# Reading mutations in a nanobody against an ArsR family regulator

The target, an ArsR family transcriptional regulator from the TACK group: MGFLAQWMPVPLEEIIVDLLRRRGGVVKDRELLTMLKAMLGDVSQRELIKALLKLELHDVVRVSNIKKNLRSVTLVKQEGG

The starting binder, a nanobody numbered sequentially along its chain: EVQLQASGGGLVQAGGSLRLSCAASRSTTRLYNMGWYRQAPGKQRELVASIIDERRIFYPDSVKGRFAISRDNAENTVYLQMNSLKPEDTAVYYCNTITDDLNIFWGQGTQVTVSS

The predicted pose of the binder on its target:
């Protein structure tokens, strides 16, 4: 096992939530991908969709299709907030 | 509008070191992320180091342990310390930032050339 271990020690899901909060709770997945690539480099659409599905499974976000290959991501309000 | 000025590039022998710096113009908004990317001729631009807010730091495996990113929030400046340089590190190095209101800005590149 060479020097390869892990690419992203900070969970992608946390960064997605940060971006949503800074955008007022709604962002298109295309815009999220652009920002994630600018911060983390090697983030694919597939990785983004997997992260969004996890967040949706835990009721953190809601993902709505706008049209083919374009989704709106909405932050579900957090407890205590 | 944020303007980024990268400096510190140059020619260095393999095994040597360089320190890059990138100063952001004065801004009324805080900088969320600052980072370094590089692009060699014929290759895609790739991440070299990223620092998100003030403590979440990322490196690809190709530079981990050799490069260190740091930032000075008071001066809106990000640094890249590059040690143990290899010919494969030869590229134009670019800095970028994402502001707290999520606007993305890129600087002009600085050439780093590592000779064997």
């Amino acid at each position: 096992m060479g020097f390869l271990a892990q690419w992203m020690p900070v969970p992608l899901e946390e960064i997605i939530v940060d971006l949503l909060r800074r955008r007022g709770g709604v962002v298109k997945d295309r815009e999220l991908l652009t920002m994630l690539k600018a911060m983390l480099g090697d983030v694919s659409q597939r990785e983004l969709i997997k992260a969004l599905l996890k967040l949706e499974l835990h009721d953190v976000v809601r993902v709505s299709n706008i049209k083919k290959n374009l989704r709106s991501v909405t932050l579900v309000k957090q407890e205590g907030g | 509008e944020v303007q980024l000025q990268a400096s510190g590039g140059g020619l260095v022998q393999a095994g040597g070191s360089l320190r890059l710096s990138c100063a952001a113009s004065r801004s009324t908004t805080r900088l969320y992320n600052m980072g370094w990317y590089r692009q060699a001729p014929g290759k895609q631009r790739e991440l070299v180091a990223s620092i998100i807010d003030e403590r979440r730091i990322f490196y690809p495996d190709s530079v981990k342990g050799r490069f260190a990113i740091s930032r000075d929030n008071a001066e809106n400046t990000v640094y890249l310390q590059m040690n143990s340089l290899k010919p494969e590190d030869t590229a134009v190095y670019y800095c970028n930032t994402i502001t707290d209101d999520l606007n993305i800005f890129w600087g002009q590149g600085t050439q780093v050339t590592v000779s064997s």

The site is mostly helical, with the target's hydrophobic Ile15, Leu19, Met35, Met39 and Leu40 alongside its charged Asp18, Arg22 and Arg23. The binder meets it with all three CDR loops and some framework. Nothing here is measured: structures and binding outcomes alike are computed. Each mutant is built from, and compared with, the best binder so far, called the reference.

## p.Leu102Tyr

Would p.Leu102Tyr make the binder better?

Result: Probably not; it is predicted to be worse. In CDR3, Leu102 rests against target Leu19, Arg22, Arg23 and Met35. The mutant cannot be placed reliably, so a poor fit for tyrosine's polar tip is only a guess.

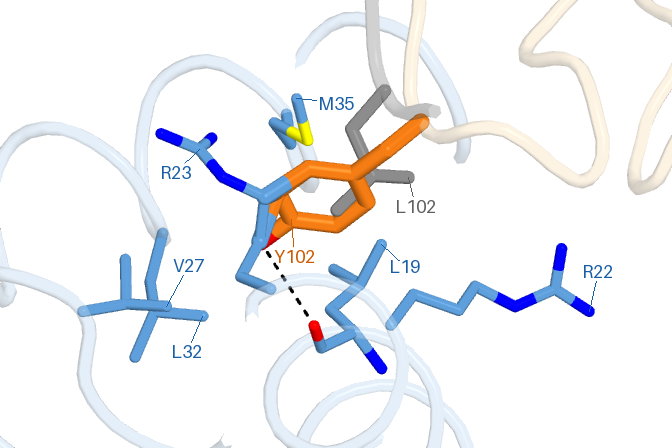
p.Leu102Tyr near target Leu19, Arg23 and Met35, with the old side chain gray, the new one orange and target residues blue. Here and below, any dashes link polar atoms that lie close in one sampled model; the text follows the consensus of the predictions, so the two can differ.

## p.Arg30Ser

Which way does affinity move with p.Arg30Ser?

Result: Upward, by prediction. Neither side chain makes lasting target contact from this CDR1 position, and binder Arg56 loses its touch on target Val10, so contacts do not explain the gain. This mutant becomes the reference.

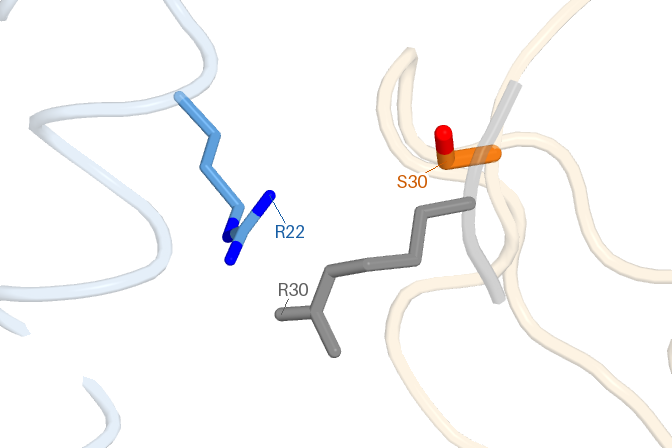
p.Arg30Ser with target Arg22.

## p.Tyr59Phe + p.Leu102Asn

True or false: p.Tyr59Phe + p.Leu102Asn would favor binding.

Result: False; the pair is expected to disfavor it. In CDR2, Phe59 gains contact with target Trp7. Asn102 hydrogen-bonds to the backbone of target Leu19 but gives up leucine's packing against that residue and Arg22. Lost hydrophobic contact may outweigh the gains, though neither mutation is tested alone.

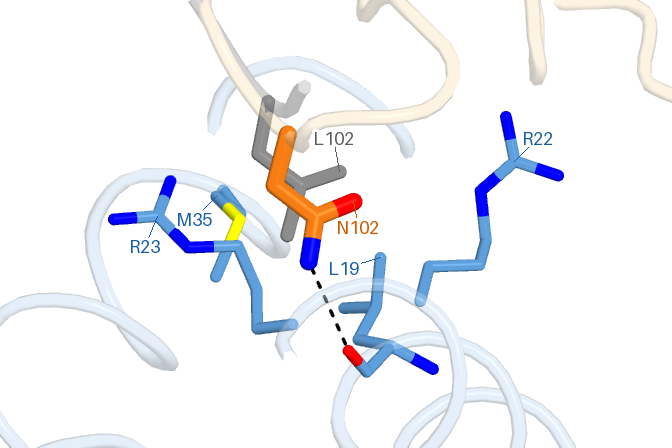
p.Leu102Asn with target Leu19, Arg22, Arg23 and Met35.

## p.Tyr32Phe

Would p.Tyr32Phe improve the binder?

Result: Probably not; it looks far worse in the model, with no dependable placement. In CDR1, Tyr32 hydrogen-bonds to target Asp18 and lies against Leu19, Arg22 and Met39. Phenylalanine keeps the ring but lacks the hydroxyl, which this reference may depend on.

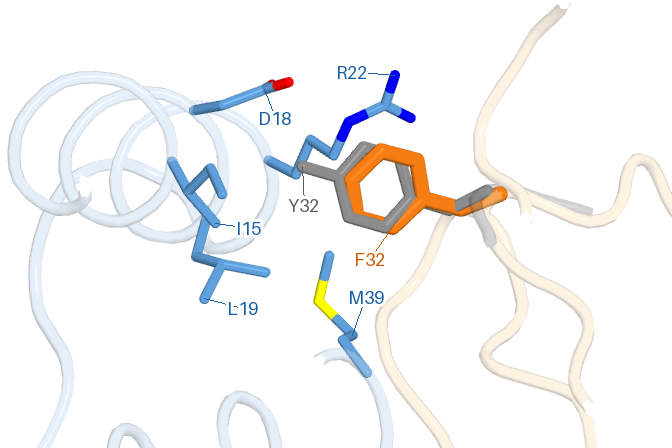
p.Tyr32Phe with target Asp18, Leu19, Arg22 and Met39.

## p.Ser50Asp + p.Leu102Ile

Where does affinity go with p.Ser50Asp + p.Leu102Ile?

Result: Sharply downward, by prediction, and the binding arrangement becomes uncertain. In CDR2, Ser50 hydrogen-bonds to the backbone of target Met39. Aspartate may bury a charge there, while isoleucine branches closer to the backbone than Leu102 does. Either could be responsible.

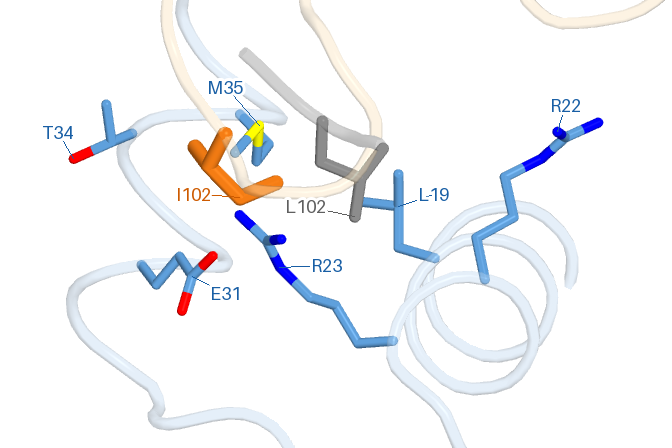
p.Leu102Ile, laid onto the reference pose, with target Leu19, Arg23 and Met35.

## p.Tyr32His

True or false: p.Tyr32His would strengthen binding.

Result: False; predicted binding is much weaker, and no trustworthy complex emerges. Histidine can form hydrogen bonds, but its smaller, more polar ring may neither reach target Asp18 nor cover Leu19 and Met39 as tyrosine does.

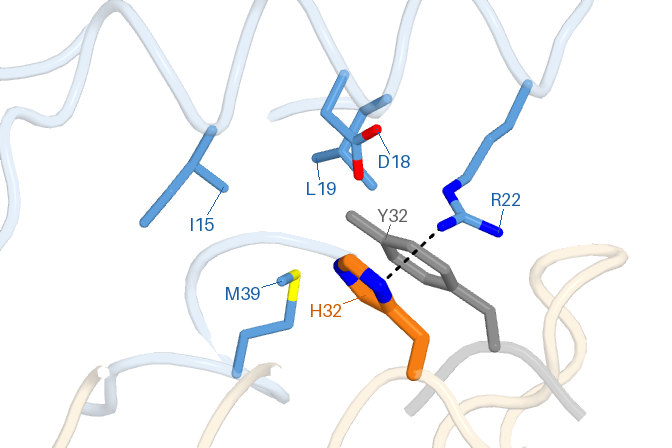
p.Tyr32His with target Asp18, Leu19 and Met39.

## p.Asp100Pro

Would p.Asp100Pro make a better binder?

Result: Probably not; it is modelled as far worse, with its position unresolved. In CDR3, Asp100 forms a salt bridge with target Arg22. Proline removes that charge and constrains the loop, and either effect could matter.

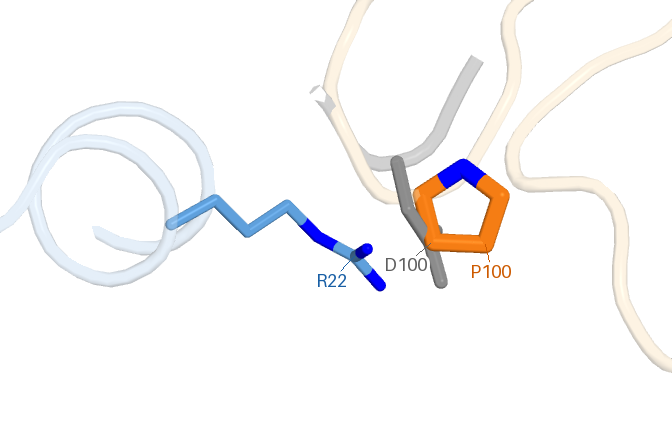
p.Asp100Pro with target Arg22.

## p.Asn33Asp + p.Arg55Met

In which direction does p.Asn33Asp + p.Arg55Met move affinity?

Result: Far downward in the prediction, which finds no convincing fit. In CDR1, Asn33 touches target Met39, whereas Arg55 in CDR2 has no stable target contact. A new charge beside methionine is a plausible culprit, but the pairing leaves this unproven.

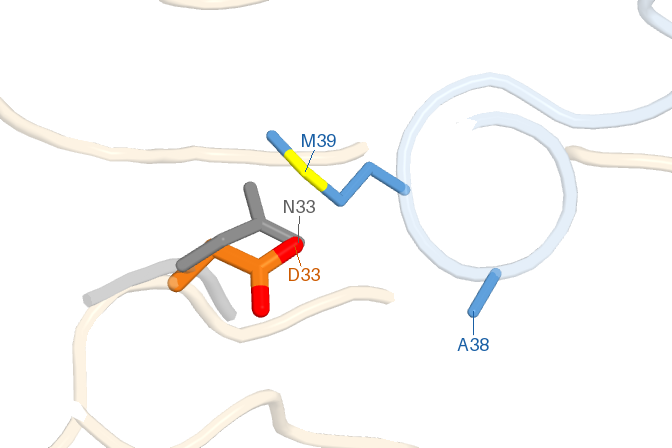
p.Asn33Asp with target Ala38 and Met39.

## p.Tyr32Phe + p.Leu102Trp

True or false: p.Tyr32Phe + p.Leu102Trp would favor binding.

Result: True, and by a large predicted margin. Trp102 keeps leucine's contacts with target Leu19, Arg23 and Met35 and extends to Leu20, Val27, Glu31 and Leu32. A hydrogen bond to Leu19's backbone replaces the one to Arg23. Phe32 retains tyrosine's packing without the bond to target Asp18.

Since p.Tyr32Phe alone fares badly, tryptophan makes the difference, probably by filling a broad, largely hydrophobic patch. Both mutations enter the reference.

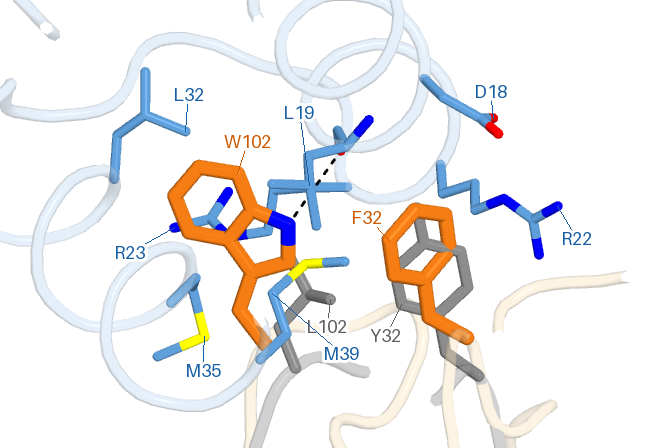
p.Leu102Trp and p.Tyr32Phe with target Asp18, Leu19, Arg23, Leu32 and Met35.

## p.Phe32Tyr + p.Phe58Asn

Would p.Phe32Tyr + p.Phe58Asn improve the binder?

Result: Probably not; the computed outcome is far worse, with no reliable docking. Position 32 regains its hydroxyl, while CDR2 loses the Phe58 ring that covers target Met8, Val10, Ile15 and Leu40. Small, polar asparagine seems ill suited to that greasy surface, although its effect is not isolated.

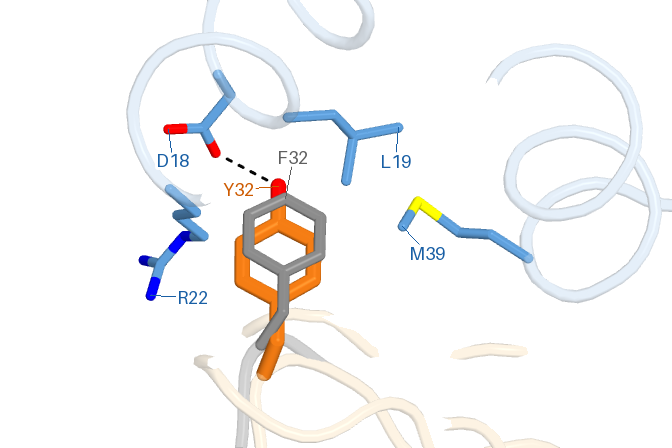
p.Phe32Tyr with target Asp18, Leu19, Arg22 and Met39.

## p.Ile52Tyr

Which way does p.Ile52Tyr shift affinity?

Result: Steeply downward, according to the model. In CDR2, Ile52 touches target Met39. Tyrosine adds contact with target Ile15 and Asp18 and a hydrogen bond to Arg22, and binder Asp53 and Arg56 gain salt bridges. However, binder Phe32 loses target Asp18, and Arg56 loses target Val10. Crowding is possible, but these contacts do not readily explain so large a drop.

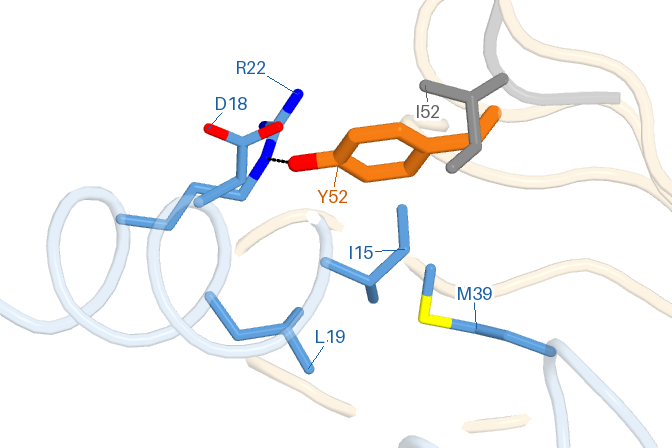
p.Ile52Tyr with target Ile15, Asp18, Arg22 and Met39.

## p.Asn33Gly

True or false: p.Asn33Gly would favor binding.

Result: True, as predicted. Glycine only grazes target Met39, where asparagine made contact, but binder Ser50 now settles against Met39, and binder Phe32 and Ile52 reach target Ile15. Removing the side chain seems to let its neighbors approach more closely. This mutant is the new reference.

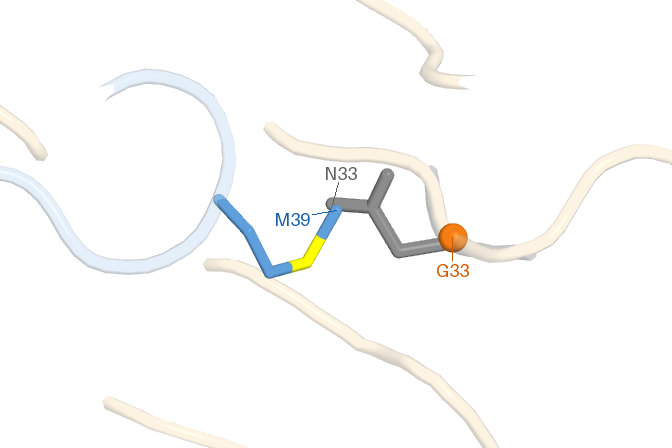
p.Asn33Gly with target Met39.

## p.Ile98Gln

Would p.Ile98Gln make the binder better?

Result: Probably not; it is predicted to be far worse. In CDR3, Ile98 sits against target Met35 and Met39. Glutamine keeps both and hydrogen-bonds to the backbone of target Ala38, but binder Phe32 loses target Ile15 and binder Ser50 loses its packing with Met39. A polar amide may be costly between methionines.

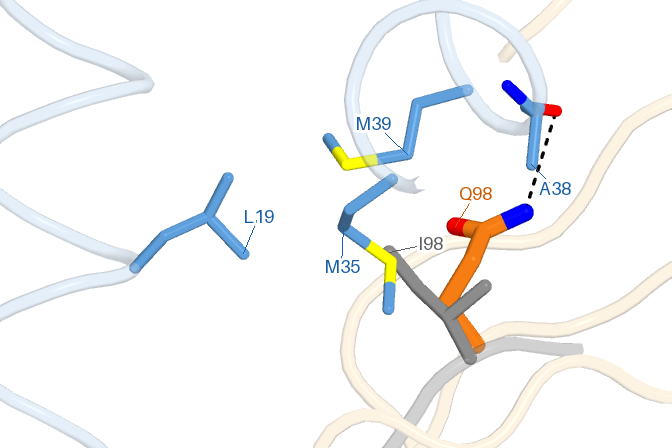
p.Ile98Gln with target Met35, Ala38 and Met39.

## p.Gly33Ile + p.Ser50Trp

Where does affinity move with p.Gly33Ile + p.Ser50Trp?

Result: A long way downward in the model, which cannot settle on a pose. Both mutations add bulk beside target Met39, and the second removes the serine that bonds to its backbone. Overcrowding is likely, though the blame cannot be divided.

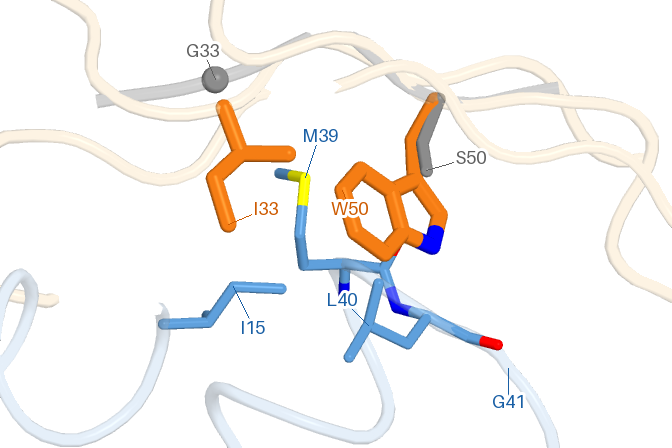
p.Ser50Trp and p.Gly33Ile, laid onto the reference pose, with target Ile15, Met39 and Leu40.

## p.Ser30Arg + p.Trp102Leu

True or false: p.Ser30Arg + p.Trp102Leu would strengthen binding.

Result: False; restoring these starting residues is expected to weaken it greatly. Position 30 still makes no steady contact. Leu102 touches target Arg23, Val27 and Met35 but loses Leu19, Leu20, Glu31 and Leu32. That shrunken footprint probably matters, though Arg30 may contribute too.

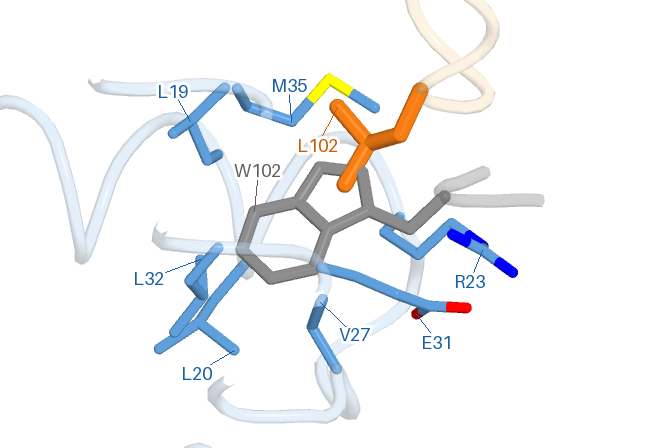
p.Trp102Leu with target Leu19, Leu20, Val27, Leu32 and Met35.

## p.Asn103Ser

Would p.Asn103Ser improve the binder?

Result: Probably not; predicted binding is about the same. Both small polar residues merely brush target Met35 from CDR3, so there seems little to gain or lose. The reference keeps asparagine.

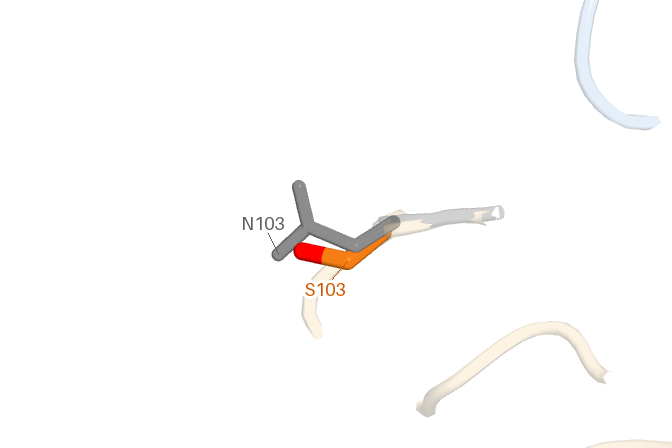
p.Asn103Ser, with no target residue close enough to draw.

## p.Ile52Gly

Which direction does affinity take with p.Ile52Gly?

Result: Strongly downward, by prediction, with no secure placement. Glycine removes the side chain that meets target Ile15 and Met39. As tyrosine also fares badly, this spot appears to suit a medium-sized hydrophobic residue.

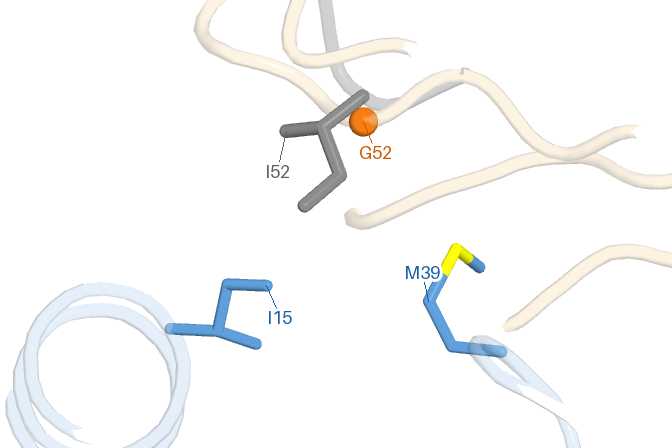
p.Ile52Gly, laid onto the reference pose, with target Ile15 and Met39.

## The resulting design

The best design carries p.Arg30Ser + p.Tyr32Phe + p.Asn33Gly + p.Leu102Trp. It is predicted to bind far better than the starting binder, with a confidently modelled interface.

Its sequence: EVQLQASGGGLVQAGGSLRLSCAASRSTTSLFGMGWYRQAPGKQRELVASIIDERRIFYPDSVKGRFAISRDNAENTVYLQMNSLKPEDTAVYYCNTITDDWNIFWGQGTQVTVSS

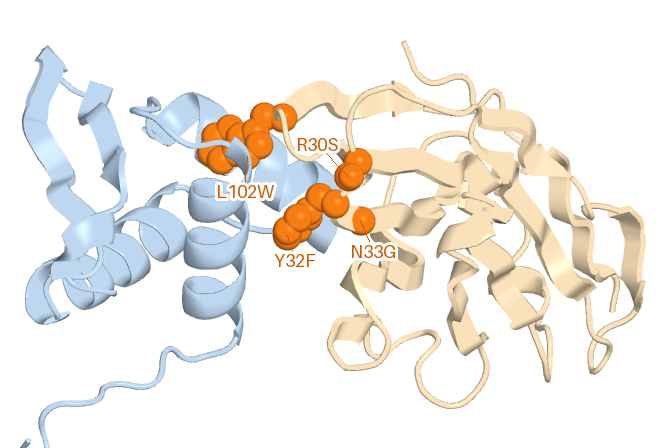
The final complex, with the target pale blue, the binder pale orange and side chains that differ from the start as orange spheres.

## What this target wants

The predictions favor tryptophan at binder position 102, spanning target Leu19, Leu20, Val27, Leu32 and Met35 and bonding to Leu19's backbone. Around target Ile15, Met39 and Leu40, they favor hydrophobic Ile52, Phe58 and Ile98 on the binder, with small Gly33 and Ser50 leaving room. Binder position 32 suits an aromatic ring, though phenylalanine does well only alongside Trp102 and is never shown to beat tyrosine.

Polar contacts complete the modelled interface. Binder Asp100 pairs with target Arg22, and binder Arg56 with target Asp18. The binder's Tyr37, Ser50 and Asn96 bond to the target backbone between Lys37 and Gly41. At the binder's edge, serine is preferred to arginine at 30, while 103 accepts serine or asparagine.

The predictions argue against proline at 100, tyrosine or glycine at 52, and glutamine at 98. Less certainly, since the evidence comes from paired mutations, they discourage charge or bulk at 33 and 50. Extra hydrogen bonds alone are a poor guide here, as several mutants gain them and still lose predicted affinity.